Q: The target is a protein-tyrosine-phosphatase from Notothenioidei: MLQLCQVTRSLFISNCRSACSEELLQRENITFVINVSKKQPFPADVQRWQTLRIPVYDDPNEDLLSHFDRSADSIQQEALRGGRSLVYCKNGRSRSATICIAYLMKHREMKLFEAKLVRNI

The starting nanobody, numbered sequentially along its chain, is: DVQLVESGGGLVQPGGSLRLSCAASGRIDPSADMGWFRQAPGKAREFVVAIDSGGMTRDAVSLEGRFTISRDNAKNTVYLQINSLRPEDTAVYYCASTAGPPSVVSYLEKDYKYWGQGTLVTVSS

All structures and binding changes here are predictions, not measurements.

How should the S103Y variant rank against the starting design?

A: Far below it in predicted binding. The binder's Ser103, in CDR3, only grazes the target's Asp69, Arg70 and Asp73. With tyrosine, no reliable pose emerges, perhaps because the ring crowds that helix.

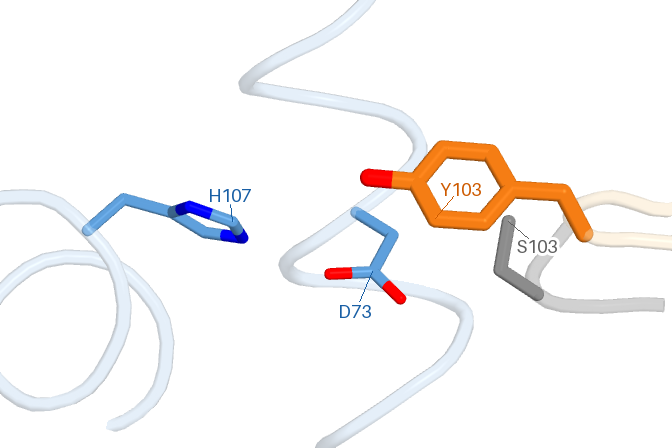
S103Y near the target's Asp73 and His107, with the old side chain gray, the new one orange and target residues blue. The close-ups each come from a single predicted structure, whose polar contacts are dashed; the text counts only contacts that most of the models share.

Q: If S103E and Y107H were the only differences, would binding remain the same?

A: No, it is predicted to fall sharply. The binder's Tyr107, also in CDR3, brushes the target's Gln50, Gln77 and Arg81. The variant has no dependable placement. Glu103 might repel the target's Asp73, but either mutation could be responsible.

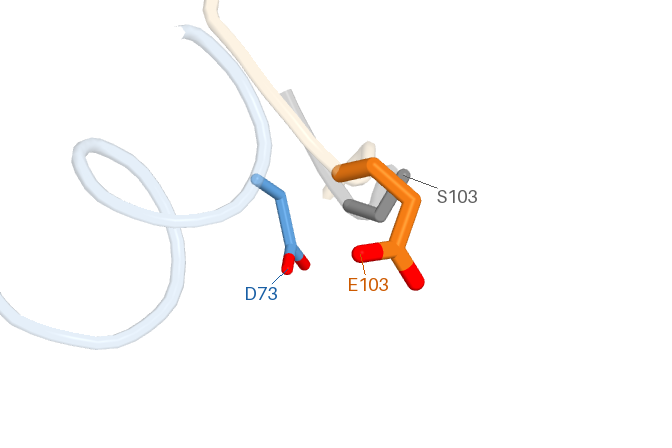
S103E beside the target's Asp73, overlaid on the earlier pose.

Q: Would you keep or drop D52N with Y107E?

A: Drop it; predicted binding suffers greatly, and the pose becomes uncertain. The binder's Asp52, in CDR2, forms a salt bridge with the target's Arg70, which neutral asparagine cannot do. Losing Tyr107's ring may also matter.

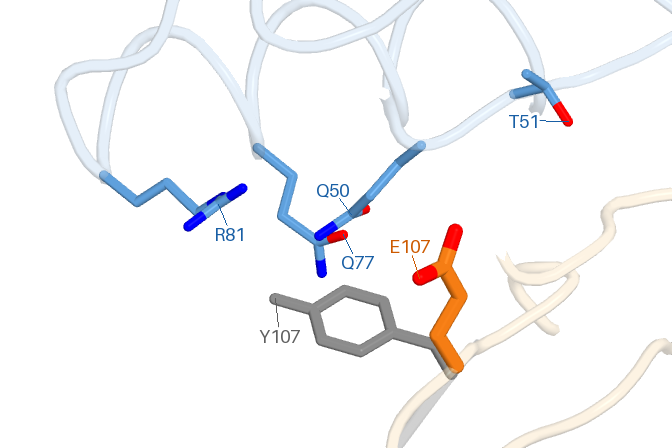
Y107E overlaid on the earlier pose, with the target's Gln50, Thr51, Gln77 and Arg81.

Q: What is the effect of M56D?

A: Strongly unfavourable in the prediction. The binder's Met56, in CDR2, nestles against the target's Leu52, Ile54, His67 and Arg70. Aspartate yields no credible complex, probably because a short, charged side chain suits this partly hydrophobic patch poorly.

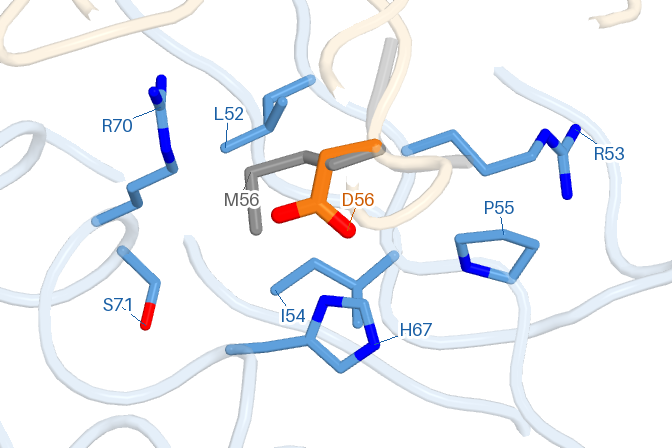
M56D among the target's Leu52, Ile54, His67 and Arg70.

Q: Where does S103D rank?

A: Far below the starting design, which remains the best design so far; no reliable pose is predicted. Repulsion from the target's Asp73 is plausible, though neutral tyrosine also fares badly, so the binder may simply need a small residue here.

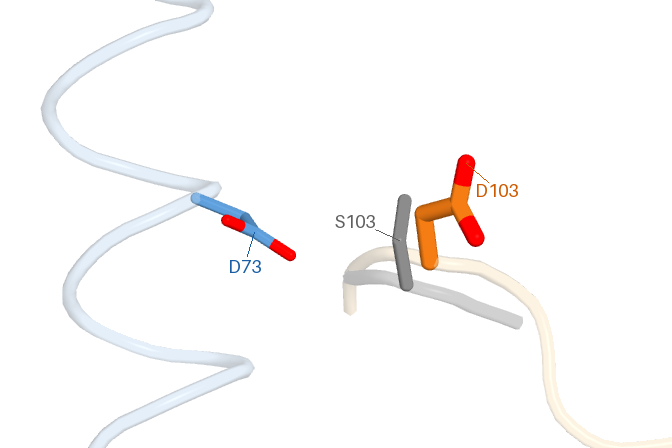
S103D beside the target's Asp73.

Q: Would binding stay the same with T57I and P101L?

A: No, it is predicted to increase, and both carry forward. The binder's position 57 keeps its backbone hydrogen bond to the target's Arg53. In CDR3, Pro101 has no consistent contact, whereas Leu101 rests against the target's Arg70. That packing may help, and isoleucine suits strand-like backbones, but their contributions cannot be separated.

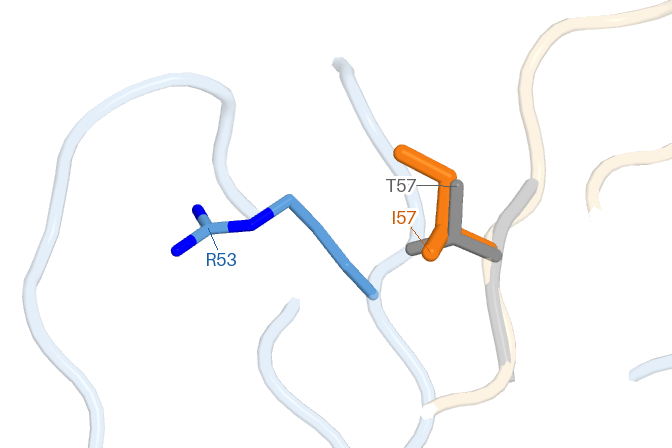
T57I beside the target's Arg53.

Q: Keep or drop D59T with V104Y?

A: Either way; predicted binding hardly shifts, so the best design so far stands. Thr59 preserves the backbone pairing with the target's Thr51. Like valine, Tyr104 makes a backbone hydrogen bond to the target's Arg70 and lies against Asp73, Ser74 and Gln77. Elsewhere, the binder's Arg58 gains a hydrogen bond to Gln50 and its Glu64 meets Phe42, without net benefit.

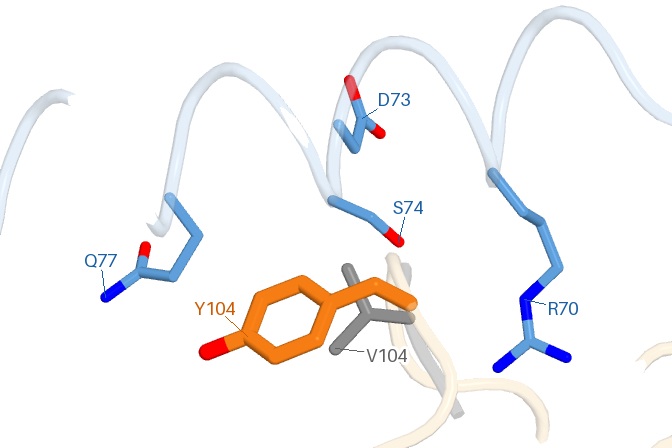
V104Y with the target's Arg70, Asp73, Ser74 and Gln77.

Q: How would you characterise D33E?

A: Very unfavourable for predicted binding. The binder's Asp33, in CDR1, makes another salt bridge to the target's Arg70. Glutamate keeps the charge yet gives no trustworthy pose, suggesting that the bridge needs aspartate's shorter reach.

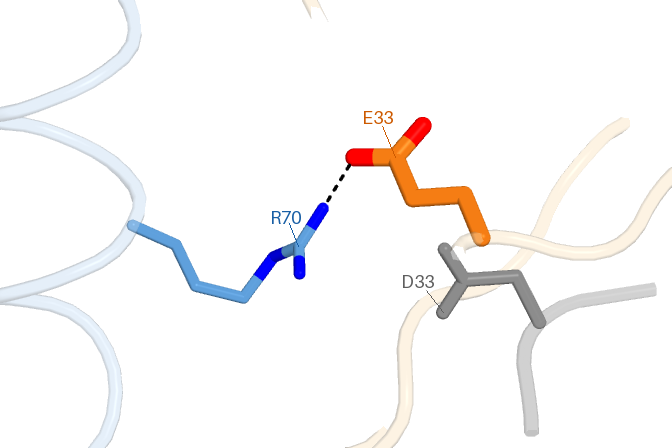
D33E beside the target's Arg70.

Q: How does V104G with Y107E rank against the best design so far?

A: Far lower, with no convincing predicted pose. Glycine removes the binder's Val104 packing against the target helix and may loosen CDR3. Glutamate replaces a ring lightly touching the target's Gln50 and Arg81. Neither can be singled out.

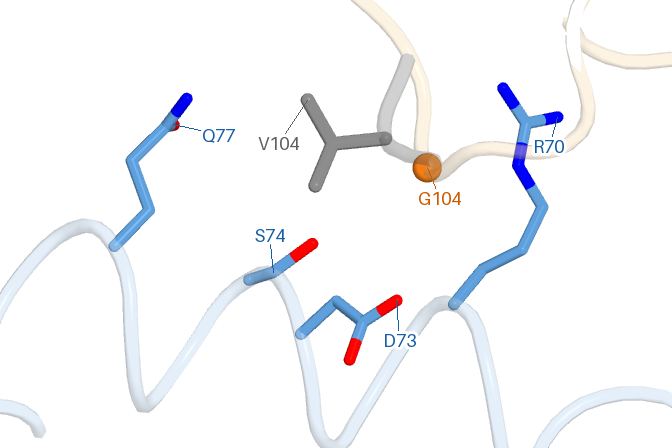
V104G overlaid on the earlier pose, with the target's Arg70, Asp73, Ser74 and Gln77.

Q: Would R58T and D59V leave binding unchanged?

A: No, a large decrease is predicted, with no settled pose. The binder's Arg58 lies against the target's Phe32, which threonine may be too short to reach. Valine could in principle keep Asp59's backbone bond to the target's Thr51, but its role remains unresolved.

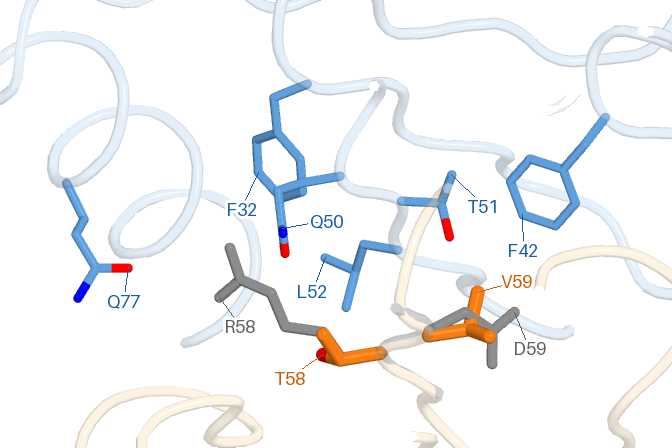
R58T and D59V overlaid on the earlier pose, near the target's Phe32, Gln50 and Thr51.

Q: Would you keep V104L?

A: Drop it; predicted binding suffers badly. Valine fits against the target's Asp73, Ser74 and Gln77, while leucine leaves the placement uncertain. The contacts do not explain this, since the larger tyrosine is tolerated alongside D59T.

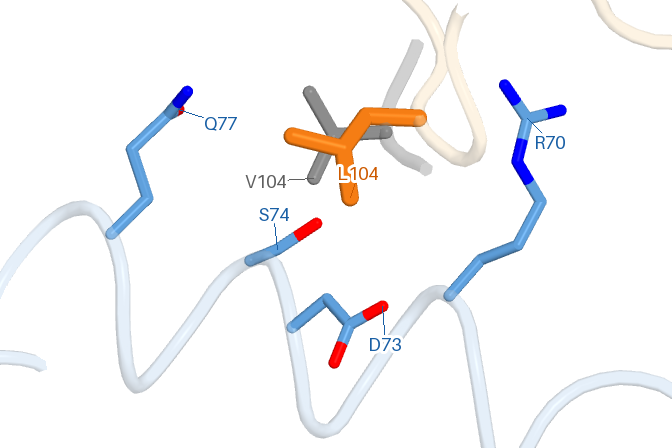
V104L with the target's Arg70, Asp73, Ser74 and Gln77.

Q: What effect do D33E and I57F have?

A: A strongly unfavourable one, with no reliable predicted complex. They alter the binder residues that bond to the target's Arg70 and Arg53. D33E is very damaging alone, so this trial says little about Phe57.

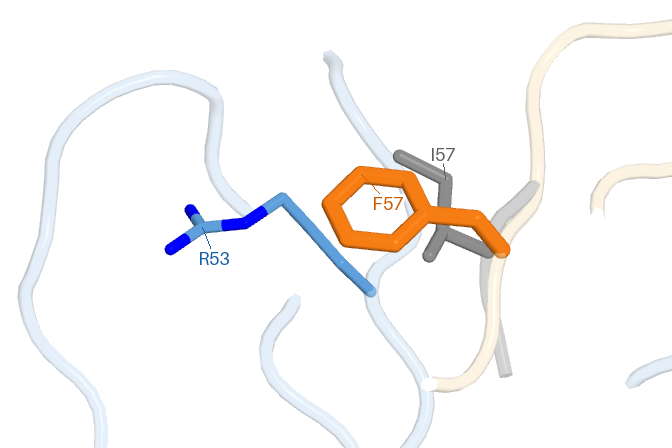
I57F beside the target's Arg53.

Q: How should G54I rank?

A: Above the best design so far in predicted binding, so it carries forward. The binder's Gly54, in CDR2, scarcely reaches the target's His67. Isoleucine packs against both Ser66 and His67, probably filling space that glycine leaves empty.

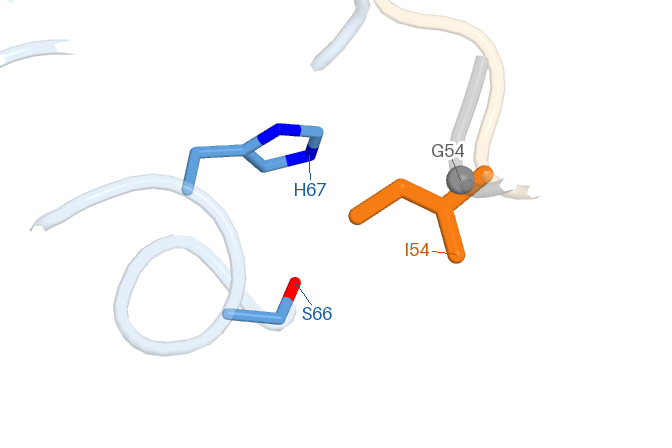
G54I against the target's Ser66 and His67.

Q: With M56L, would binding remain the same?

A: No, it is predicted to decrease. Leucine keeps contact with the target's Leu52, Ile54 and Arg70 but loses His67. Methionine's longer, flexible chain seems to span the patch better.

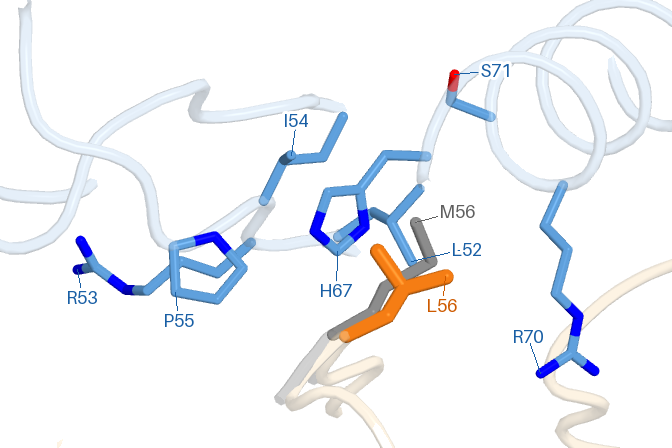
M56L among the target's Leu52, Ile54, His67 and Arg70.

Q: Keep or drop D33I with Y107F?

A: Drop it; predicted binding falls steeply, leaving no credible pose. Isoleucine cannot form the salt bridge to the target's Arg70, a likely cause. However, the binder's Tyr107, now resting on the target's Gln50, also loses its hydroxyl.

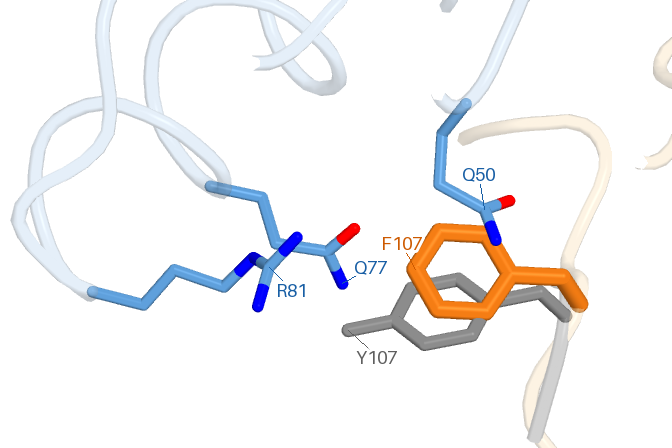
Y107F overlaid on the earlier pose, with the target's Gln50, Gln77 and Arg81.

Q: How would you characterise D59G with P102L?

A: Favourable: predicted binding improves, and both carry forward. Gly59 retains the backbone bonds to the target's Thr51, and Leu102 the one to Arg70. The binder's Glu64 gains contact with the target's Phe42, but that also occurs with D59T and V104Y without improvement, so the contacts leave the gain unexplained.

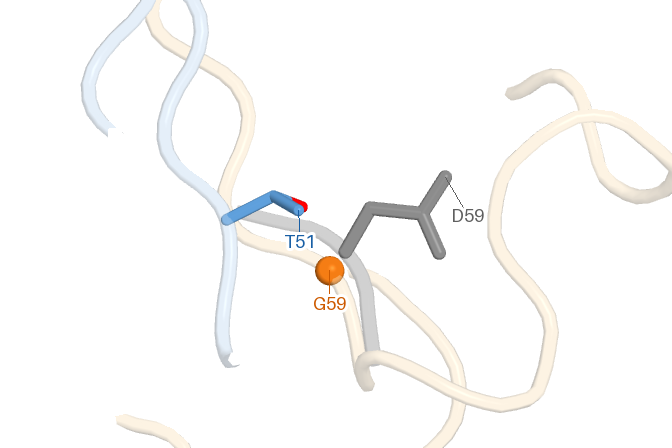
D59G beside the target's Thr51.

Q: Where does R58I rank?

A: Below the best design so far in predicted binding. The binder's Arg58 packs against the target's Phe32 and hydrogen-bonds to Gln50 and Gln77. Isoleucine only touches Gln50, apparently lacking the reach and polar tip needed.

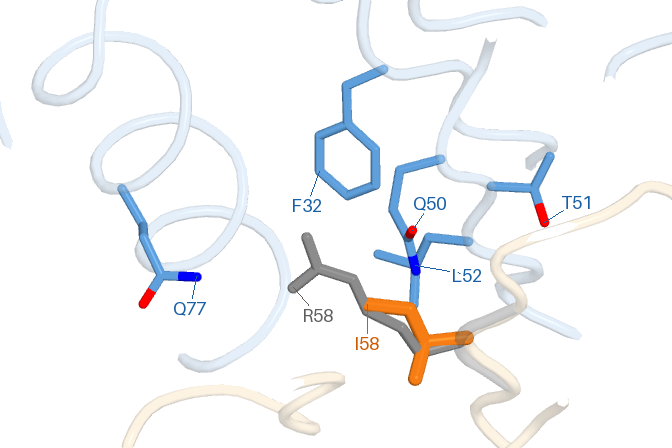
R58I near the target's Phe32, Gln50 and Gln77.

Q: Would I54V and S103Y leave binding the same?

A: No, it is predicted to drop greatly. The binder's Val54 keeps the target's His67 but loses Ser66. Tyr103 merely skims the target's Arg70 and Asp73, whereas serine sits against Asp73. S103Y alone harms the starting design, making it a suspect, though both may contribute.

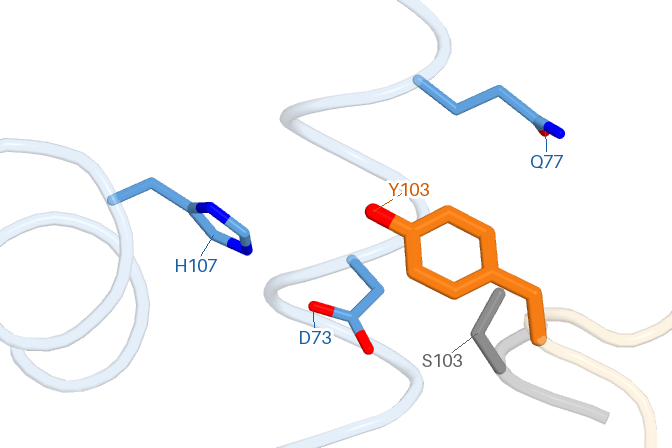
S103Y near the target's Asp73, Gln77 and His107.

Q: Which design is best overall?

A: The one carrying G54I, T57I, D59G, P101L and P102L, which has a confident modelled interface and far better predicted binding than the start: DVQLVESGGGLVQPGGSLRLSCAASGRIDPSADMGWFRQAPGKAREFVVAIDSIGMIRGAVSLEGRFTISRDNAKNTVYLQINSLRPEDTAVYYCASTAGLLSVVSYLEKDYKYWGQGTLVTVSS

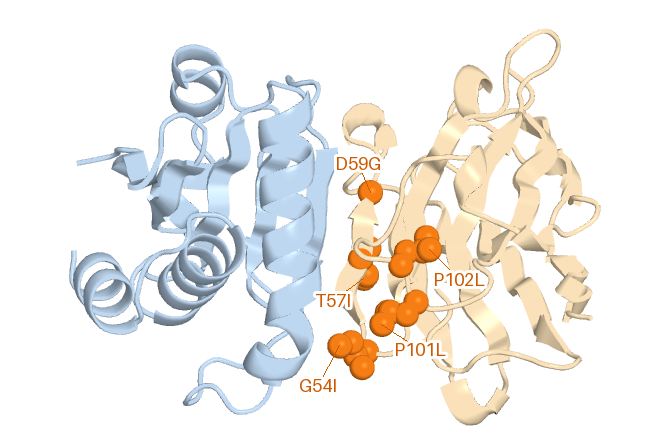
The final complex, with the target pale blue, the binder pale orange and side chains that differ from the start as orange spheres.

Q: What does this target want from a binder?

A: The predictions favour surrounding the target's Arg70 with salt bridges from the binder's Asp33 and Asp52, packing from Leu101, and backbone bonds from positions 102 and 104. Binder positions 57, 59 and 61 pair through their backbones with the target's Arg53, Thr51 and Trp49, and there is some side-chain freedom at 57 and 59.

They also favour isoleucine at binder position 54 against the target's Ser66 and His67, methionine at 56 across the partly hydrophobic patch, and arginine at 58 to reach Phe32, Gln50 and Gln77.

In the binder, the predictions argue against lengthening Asp33, shortening Met56 or Arg58, placing acidic or bulky residues at 103, and using leucine at 104. Keeping Asp52 and Tyr107 is prudent, although neither is changed alone in any trial.